Redesigning a nanobody against an OmpR/PhoB-type domain

The target is an OmpR/PhoB-type domain-containing protein from Bacillota: MNPVEIDKHIFYDPEQKKLICDHKTIELTPYQTKILDLLVKADGHVVLRKDLMIALWQTEQYIGAGTLTTHISRLRQKLKKETGTPIICTAKGKGYYVPQTVEK

The starting nanobody, numbered sequentially along its chain: QVKLQESGGGLVQPGESLTLSCAVSVRYFSLVPLGWYRQAPGKQREMVASISTFGGTRYLDSVKGRFTVSRDNTKNTVKLQMNSLKPEDTAIYYCNALDLVRGRLVEYWGQGTQVTVSS

Predicted starting complex, target first:
Amino acid sequence: MNPVEIDKHIFYDPEQKKLICDHKTIELTPYQTKILDLLVKADGHVVLRKDLMIALWQTEQYIGAGTLTTHISRLRQKLKKETGTPIICTAKGKGYYVPQTVEK
Amino acid sequence: QVKLQESGGGLVQPGESLTLSCAVSVRYFSLVPLGWYRQAPGKQREMVASISTFGGTRYLDSVKGRFTVSRDNTKNTVKLQMNSLKPEDTAIYYCNALDLVRGRLVEYWGQGTQVTVSS
């Protein structure tokens, strides 16, 4: 499966579970990888908080790996530090998305 | 198109075992939560077992310790190992998948496979 461009000069390789920014490979934790996988798979559509939680944990209720908000915040901080952009956007009161790269 | 195909059902005696298998045709199988449901005649469909994208499992209380759900992300399959079968386990068993389509979870079902445990 080919890498997917998710922002200018930033590629996500869903097979190897790695981000590539120019010449740098960015390693992700299993949770960070799964979150990014789901948001990229949504092709720019908002993924509701409840749907993301169900996809990750099969429940909307708390599960011991921390809250979704904490996982998103840490992932956004890491992406901003490593690539210069947080990549993941918040749709206030709804959920999260990764903006779609223009497709031709 | 997402397709689910169950196999492995049949007629068995009480105390025997069966393994159900479901082949799942979906683009990103490793991102898909999976489950097994059953429906006996005259009853509502009930969840028997589920398995998350991280391999966490949940079971119906009456099957805990007897049934084991597993997934193989390289073969795109989910299995249900059913041990110590009882007549009350007789039902049509359905494979279930939750695929994220355009940002929303969509539920997909197989056609089902019959499991019959003699009384």
């Amino acid at each position: 499966m080919n890498p997917v461009e998710i922002d200018k000069h930033i590629f996500y390789d869903p097979e190897q579970k790695k981000l590539i920014c120019d010449h740098k490979t960015i390693e992700l934790t299993p949770y960070q990888t799964k979150i990014l996988d789901l948001l990229v798979k949504a092709d720019g559509h908002v993924v509701l908080r409840k749907d993301l939680m169900i996809a990750l944990w099969q429940t909307e209720q708390y599960i011991g790996a921390g809250t979704l908000t904490t996982h998103i915040s840490r992932l956004r901080q890491k992406l901003k530090k490593e690539t210069g952009t947080p990549i993941i956007c918040t749709a206030k009161g709804k959920g999260y998305y990764v903006p779609q790269t223009v497709e031709k | 198109q997402v397709k689910l195909q169950e196999s492995g059902g049949g007629l068995v005696q009480p105390g025997e075992s069966l393994t159900l298998s479901c082949a799942v045709s979906v683009r990103y199988f490793s991102l898909v939560p999976l489950g097994w449901y059953r429906q006996a005649p005259g009853k509502q469909r009930e969840m028997v077992a589920s398995i998350s994208t991280f391999g966490g499992t949940r079971y119906l209380d009456s099957v805990k310790g007897r049934f084991t759900v597993s997934r193989d992300n390289t073969k795109n399959t989910v299995k249900l190992q059913m041990n110590s079968l009882k007549p009350e386990d007789t039902a049509i068993y359905y494979c279930n998948a939750l695929d994220l389509v355009r940002g929303r979870l969509v539920e997909y079902w197989g056609q089902g496979t019959q499991v019959t445990v003699s009384s």

All structures and binding effects here are computed predictions, not experimental measurements.

Mutant 1. We begin with two binder replacements, Y to I at position 28 in CDR1 and T to W at position 53 in CDR2. Y28 lies against target M1 and K41, while T53 touches target K34 and hydrogen-bonds to the backbone of A55. This variant is predicted to bind less strongly than the starting design, which remains the current lead. No reliable pose emerges. Tryptophan may be too bulky here, but either replacement could be responsible.

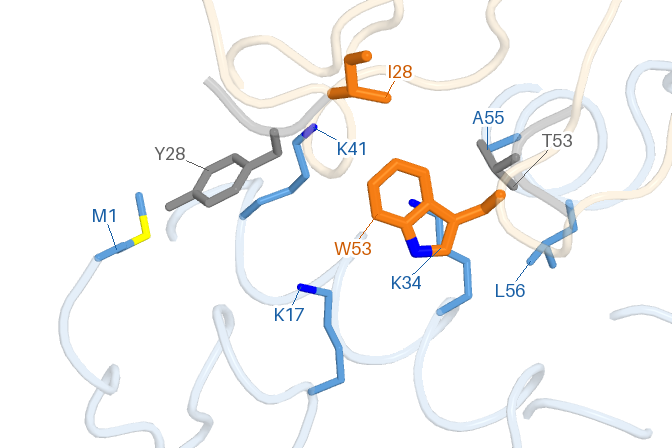
Y to I at 28 and T to W at 53 near target M1, K34, K41 and A55, with old side chains gray, new ones orange and target residues blue. Throughout, dashed lines are the polar contacts of just the one model drawn; a bond that most other predictions lack is treated as absent in the text.

Mutant 2. The replacement is G to Y at position 103 in CDR3, where glycine grazes target A42, H45, V46, V47, L48 and D51. The predicted binding outlook is very negative, and the mutant cannot be placed with confidence. With so many neighbors close by, there may be no room for a ring.

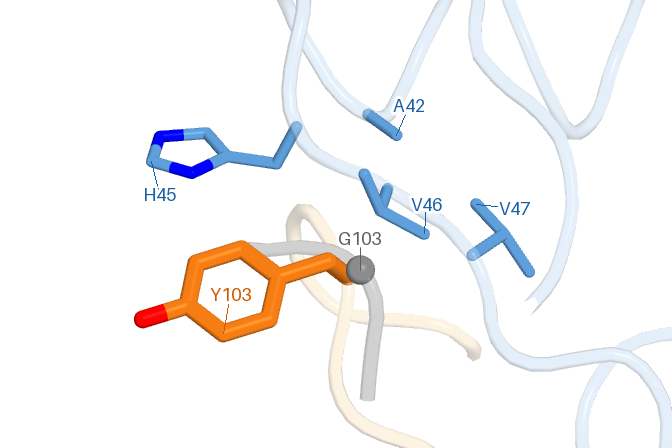
G to Y at 103, beside target A42, H45, V46 and V47.

Mutant 3. This pairs F to E at position 54 in CDR2 with R to G at position 102 in CDR3. F54 rests against target P30, Y31, K34 and L56, and R102 against target H45. The predicted verdict is a badly impaired binder, with no dependable pose. Putting a charge on a largely nonpolar patch could be costly, as could removing the arginine's contact.

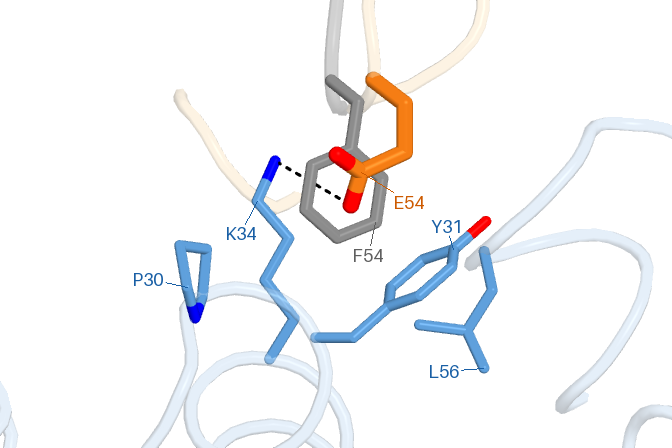
F to E at 54, among target P30, Y31, K34 and L56.

Mutant 4. Here we have S to D at position 30 in CDR1 and T to I at position 53. S30 makes a backbone hydrogen bond to target K34, and T53 contacts target K34 and the A55 backbone. The variant is predicted to bind more strongly and becomes the current lead. D30 keeps the backbone bond and adds salt bridges to target K17 and K34, despite the like charge of target D37 nearby. I53 gives up its hydrogen bond but sits against target K34 and L56, and binder R58 now bonds to the target's W57 backbone. Charge pairing and nonpolar packing may both contribute.

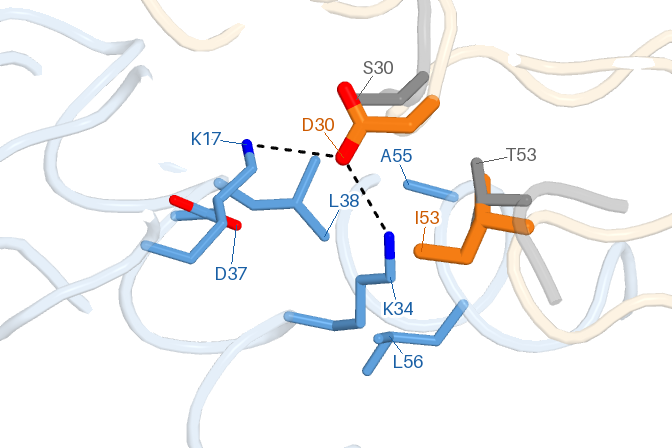
S to D at 30 and T to I at 53, near target K17, K34, D37 and L56.

Mutant 5. Next is I to S at position 53, where isoleucine touches target K34 and L56. The modelled outlook for binding is much poorer. Serine recovers the hydrogen bond to the target's A55 backbone but loses L56. This suggests that nonpolar contact is worth more here than that bond.

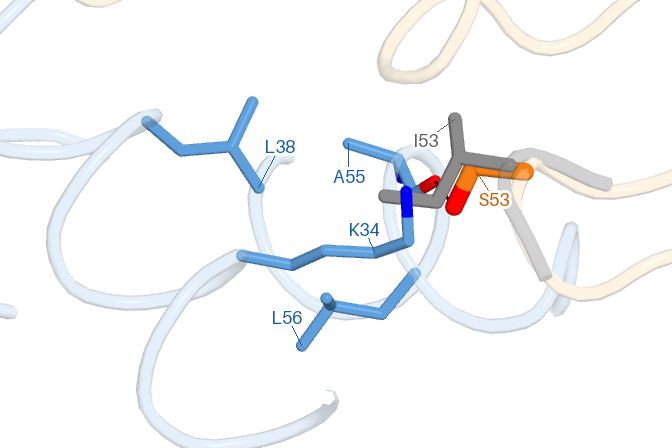
I to S at 53, with target K34, L38, A55 and L56.

Mutant 6. The replacements are L to Y at position 34 in CDR1 and L to H at position 105 in CDR3. Binder L34 makes a backbone hydrogen bond to target Q58, and L105 leans on target D51 and I54. The prediction is a severely impaired binder whose placement is uncertain. Polar histidine may be a poor partner for I54, or tyrosine may disturb CDR1.

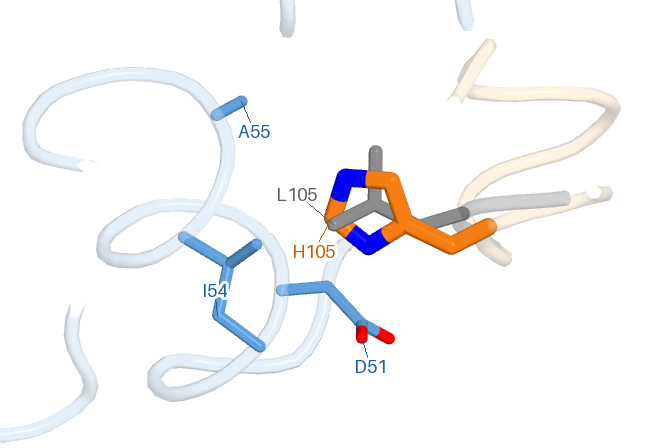
L to H at 105, beside target D51, I54 and A55.

Mutant 7. This is D to E at position 99 in CDR3, where aspartate forms a salt bridge with target K41. The variant is expected to bind about as strongly, and the current lead stays. The longer E99 has no lasting target contact, so the salt bridge appears dispensable.

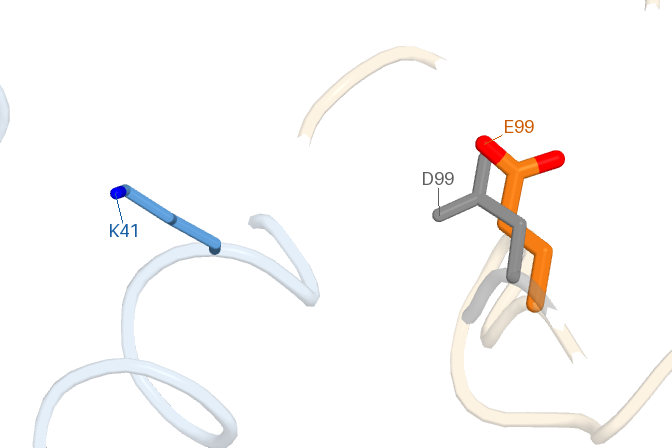
D to E at 99, near target K41.

Mutant 8. We try G to H at position 56 in CDR2, where glycine has no consistent contact with the target. The predicted binding outlook is neutral, so the replacement is not kept. H56 hydrogen-bonds to target Y31 and touches W57, and binder S52 gains contacts too. However, binder F54 loses target K34 and L56, and binder R58 loses its bond to W57. The gains and losses seem to cancel.

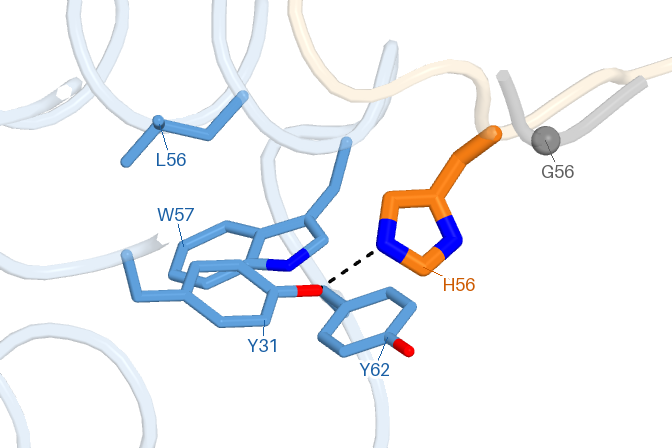
G to H at 56, with target Y31, L56, W57 and Y62.

Mutant 9. This combines F to L at position 54 with G to K at position 103. In the current lead, F54 touches target Y31, K34 and L56, while G103 skims the surface around target H45 to L48. The computed verdict is a much weaker binder. L54 no longer reaches target L56. K103 meets target H45, but binder L100 loses target V47 and the D99 salt bridge disappears. Lysine may be pushing CDR3 away, though the smaller residue at 54 could share the blame.

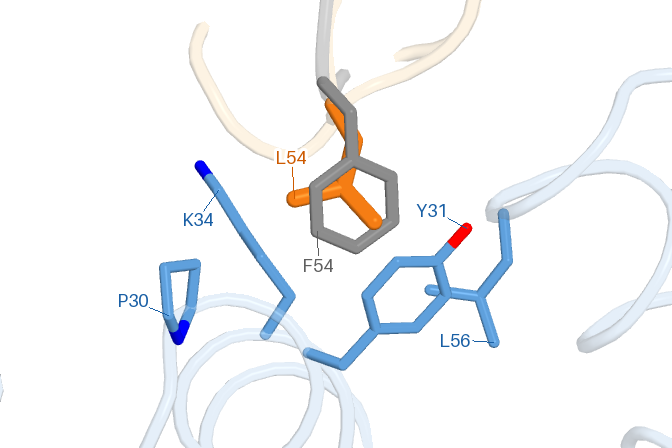
F to L at 54, among target P30, Y31, K34 and L56.

Mutant 10. The pair is F to R at position 54 and L to Y at position 105. F54 covers target Y31, K34 and L56, and L105 meets target D51 and I54. The variant is predicted to bind far less strongly, and it finds no convincing pose. Arginine could be repelled by K34 and tyrosine could crowd the helix carrying I54, but the two effects cannot be separated.

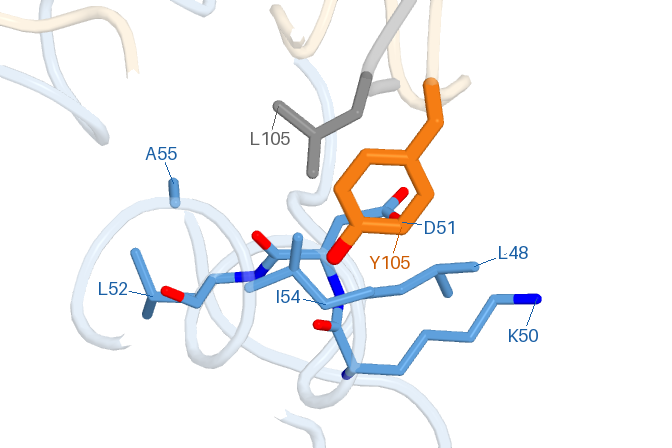
L to Y at 105, overlaid on the earlier design's pose near target D51, I54 and A55.

Mutant 11. Now comes L to I at position 105, again at the contact with target D51 and I54. The computed binding outlook is positive, and this becomes the current lead. I105 keeps both contacts, adds target A55 and makes a backbone hydrogen bond to D51. Isoleucine is the same size as leucine but branches closer to the backbone, which seems to fit this helix better.

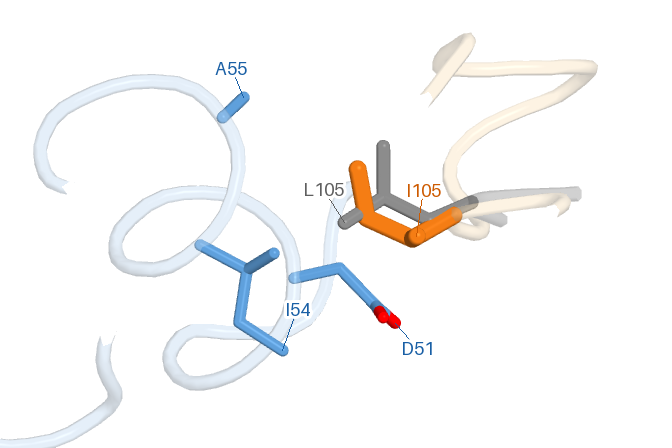
L to I at 105, against target D51, I54 and A55.

Mutant 12. The replacements are L to R at position 31 in CDR1 and I to D at position 53. L31 lies against target D37 and L38, and I53 against target K34 and L56. The predicted result is a heavily impaired binder. R31 turns to bond with the backbone of target P14 and E15, close to the like charge of K17. D53 forms a salt bridge with target K34 but loses L56, while binder D30 loses its K17 bridge and its backbone bond to K34. The new polar contacts apparently cannot repay these losses.

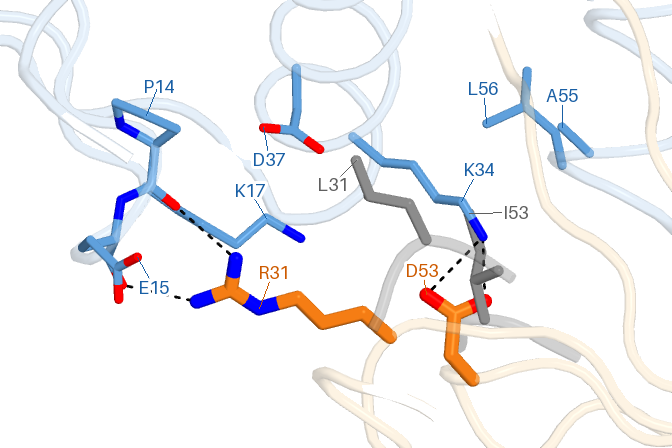
L to R at 31 and I to D at 53, near target P14, E15, K17 and K34.

Mutant 13. This is Y to L at position 28, where tyrosine now touches target P14 and K41. The variant is expected to bind about as well and is not carried forward. L28 keeps only K41, suggesting that the ring and its P14 contact add little.

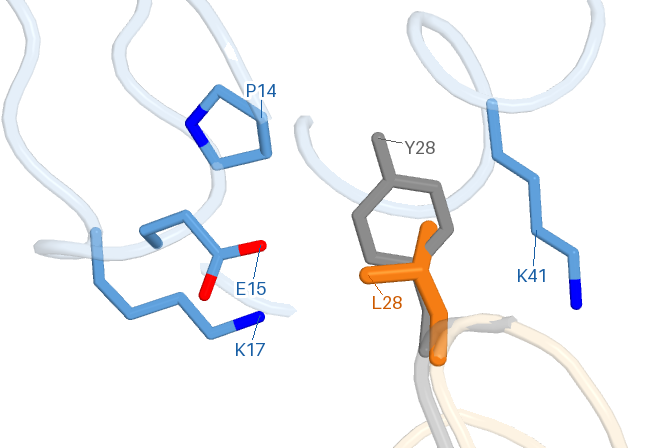
Y to L at 28, with target P14, E15, K17 and K41.

Mutant 14. We pair Y to F at position 28 with I to P at position 51 in CDR2. Y28 contacts target P14 and K41, and binder I51 only brushes target Q58. The modelled binding outlook is strongly negative. F28 shifts to target M1 and P14, P51 still brushes Q58, and binder I105 loses its A55 contact and its bond to D51. Proline lacks a backbone NH and may distort the base of CDR2, but its effect is not isolated.

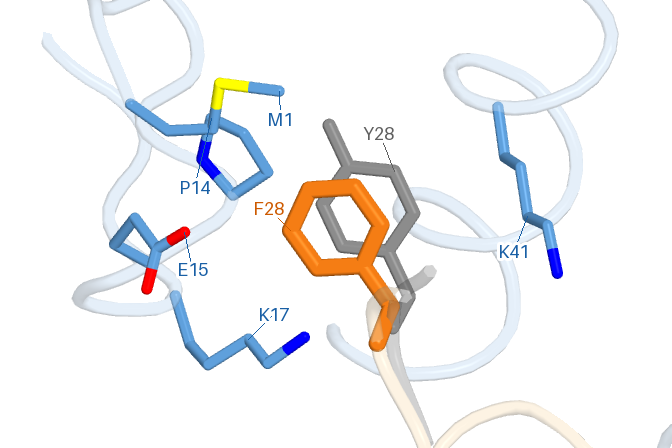
Y to F at 28, near target M1, P14 and K41.

Mutant 15. Here the replacements are P to T at position 33 in CDR1 and G to R at position 103. P33 sits against target A55 and Q58, and G103 lightly touches the surface around target V46 and V47. The computed verdict is a greatly impaired binder, without a trustworthy pose. Crowding at 103 would fit the earlier mutants, although losing the rigid proline may also matter.

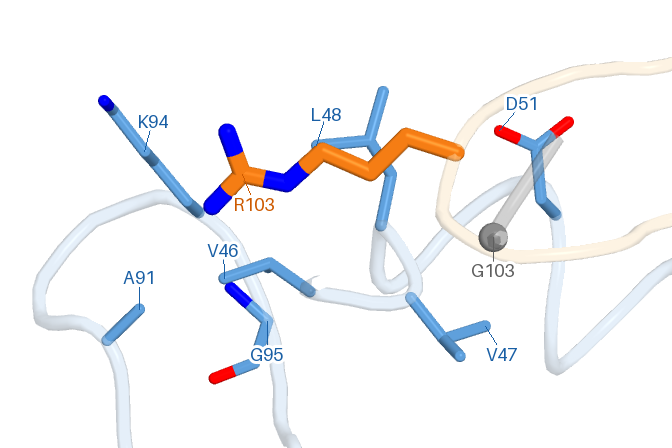
G to R at 103, overlaid on the earlier design's pose near target V46, V47, L48 and D51.

Mutant 16. This combines Y to G at position 28 with E to K at position 107 in CDR3. Y28 touches target P14 and K41, while E107 has no stable target contact. The variant is predicted to bind more strongly and takes over as the current lead. G28 just grazes K41, and K107 makes no steady contact either. The gain in contacts comes at binder R27, which now hydrogen-bonds with target K41 and forms a salt bridge with target D43. Glycine may let CDR1 bring R27 into place, though the charge reversal at 107 could contribute.

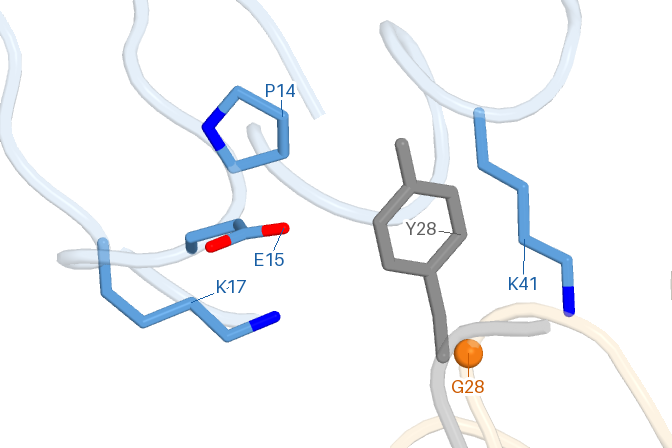
Y to G at 28, with target P14, E15, K17 and K41.

Mutant 17. The replacement is G to M at position 103, in glancing contact with target A42, H45 to L48 and D51. The predicted binding outlook is very poor, and no pose can be assigned reliably. Even a flexible, uncharged side chain seems not to fit, which points to tight space or a backbone shape that needs glycine.

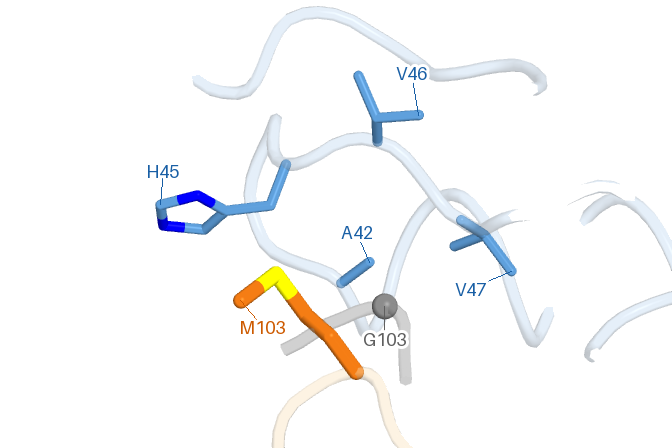
G to M at 103, beside target A42, H45, V46 and V47.

The best design overall is mutant 16, which carries G28, D30, I53, I105 and K107. It has a confidently modelled interface and is predicted to bind far better than the starting nanobody.

Its sequence is: QVKLQESGGGLVQPGESLTLSCAVSVRGFDLVPLGWYRQAPGKQREMVASISIFGGTRYLDSVKGRFTVSRDNTKNTVKLQMNSLKPEDTAIYYCNALDLVRGRIVKYWGQGTQVTVSS

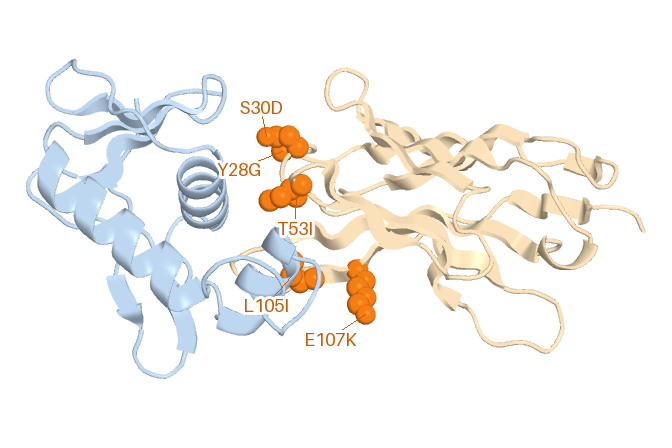
The final complex, with the target pale blue, the binder pale orange and side chains that differ from the start as orange spheres.

The predictions favor nonpolar side chains against this target's helices. Binder position 53 prefers a medium-sized hydrophobe such as isoleucine against target K34 and L56, and isoleucine at 105 suits target D51, I54 and A55. Binder L31, P33 and F54 look worth keeping, although each was replaced only alongside another residue. Binder L100, never varied, covers target L38 and V47.

Around these contacts, the favored design pairs charges: binder D30 with target K17 and K34, binder R27 with target D43, and binder R104 with target D51. Position 28 needs no large side chain, and the salt bridge from position 99 seems optional.

The predictions argue most consistently against replacing glycine at binder position 103. They also disfavor serine at 53 and, less certainly because the replacements came in pairs, charges at 31, 53 or 54, rings at 53 or 105, and proline at 51.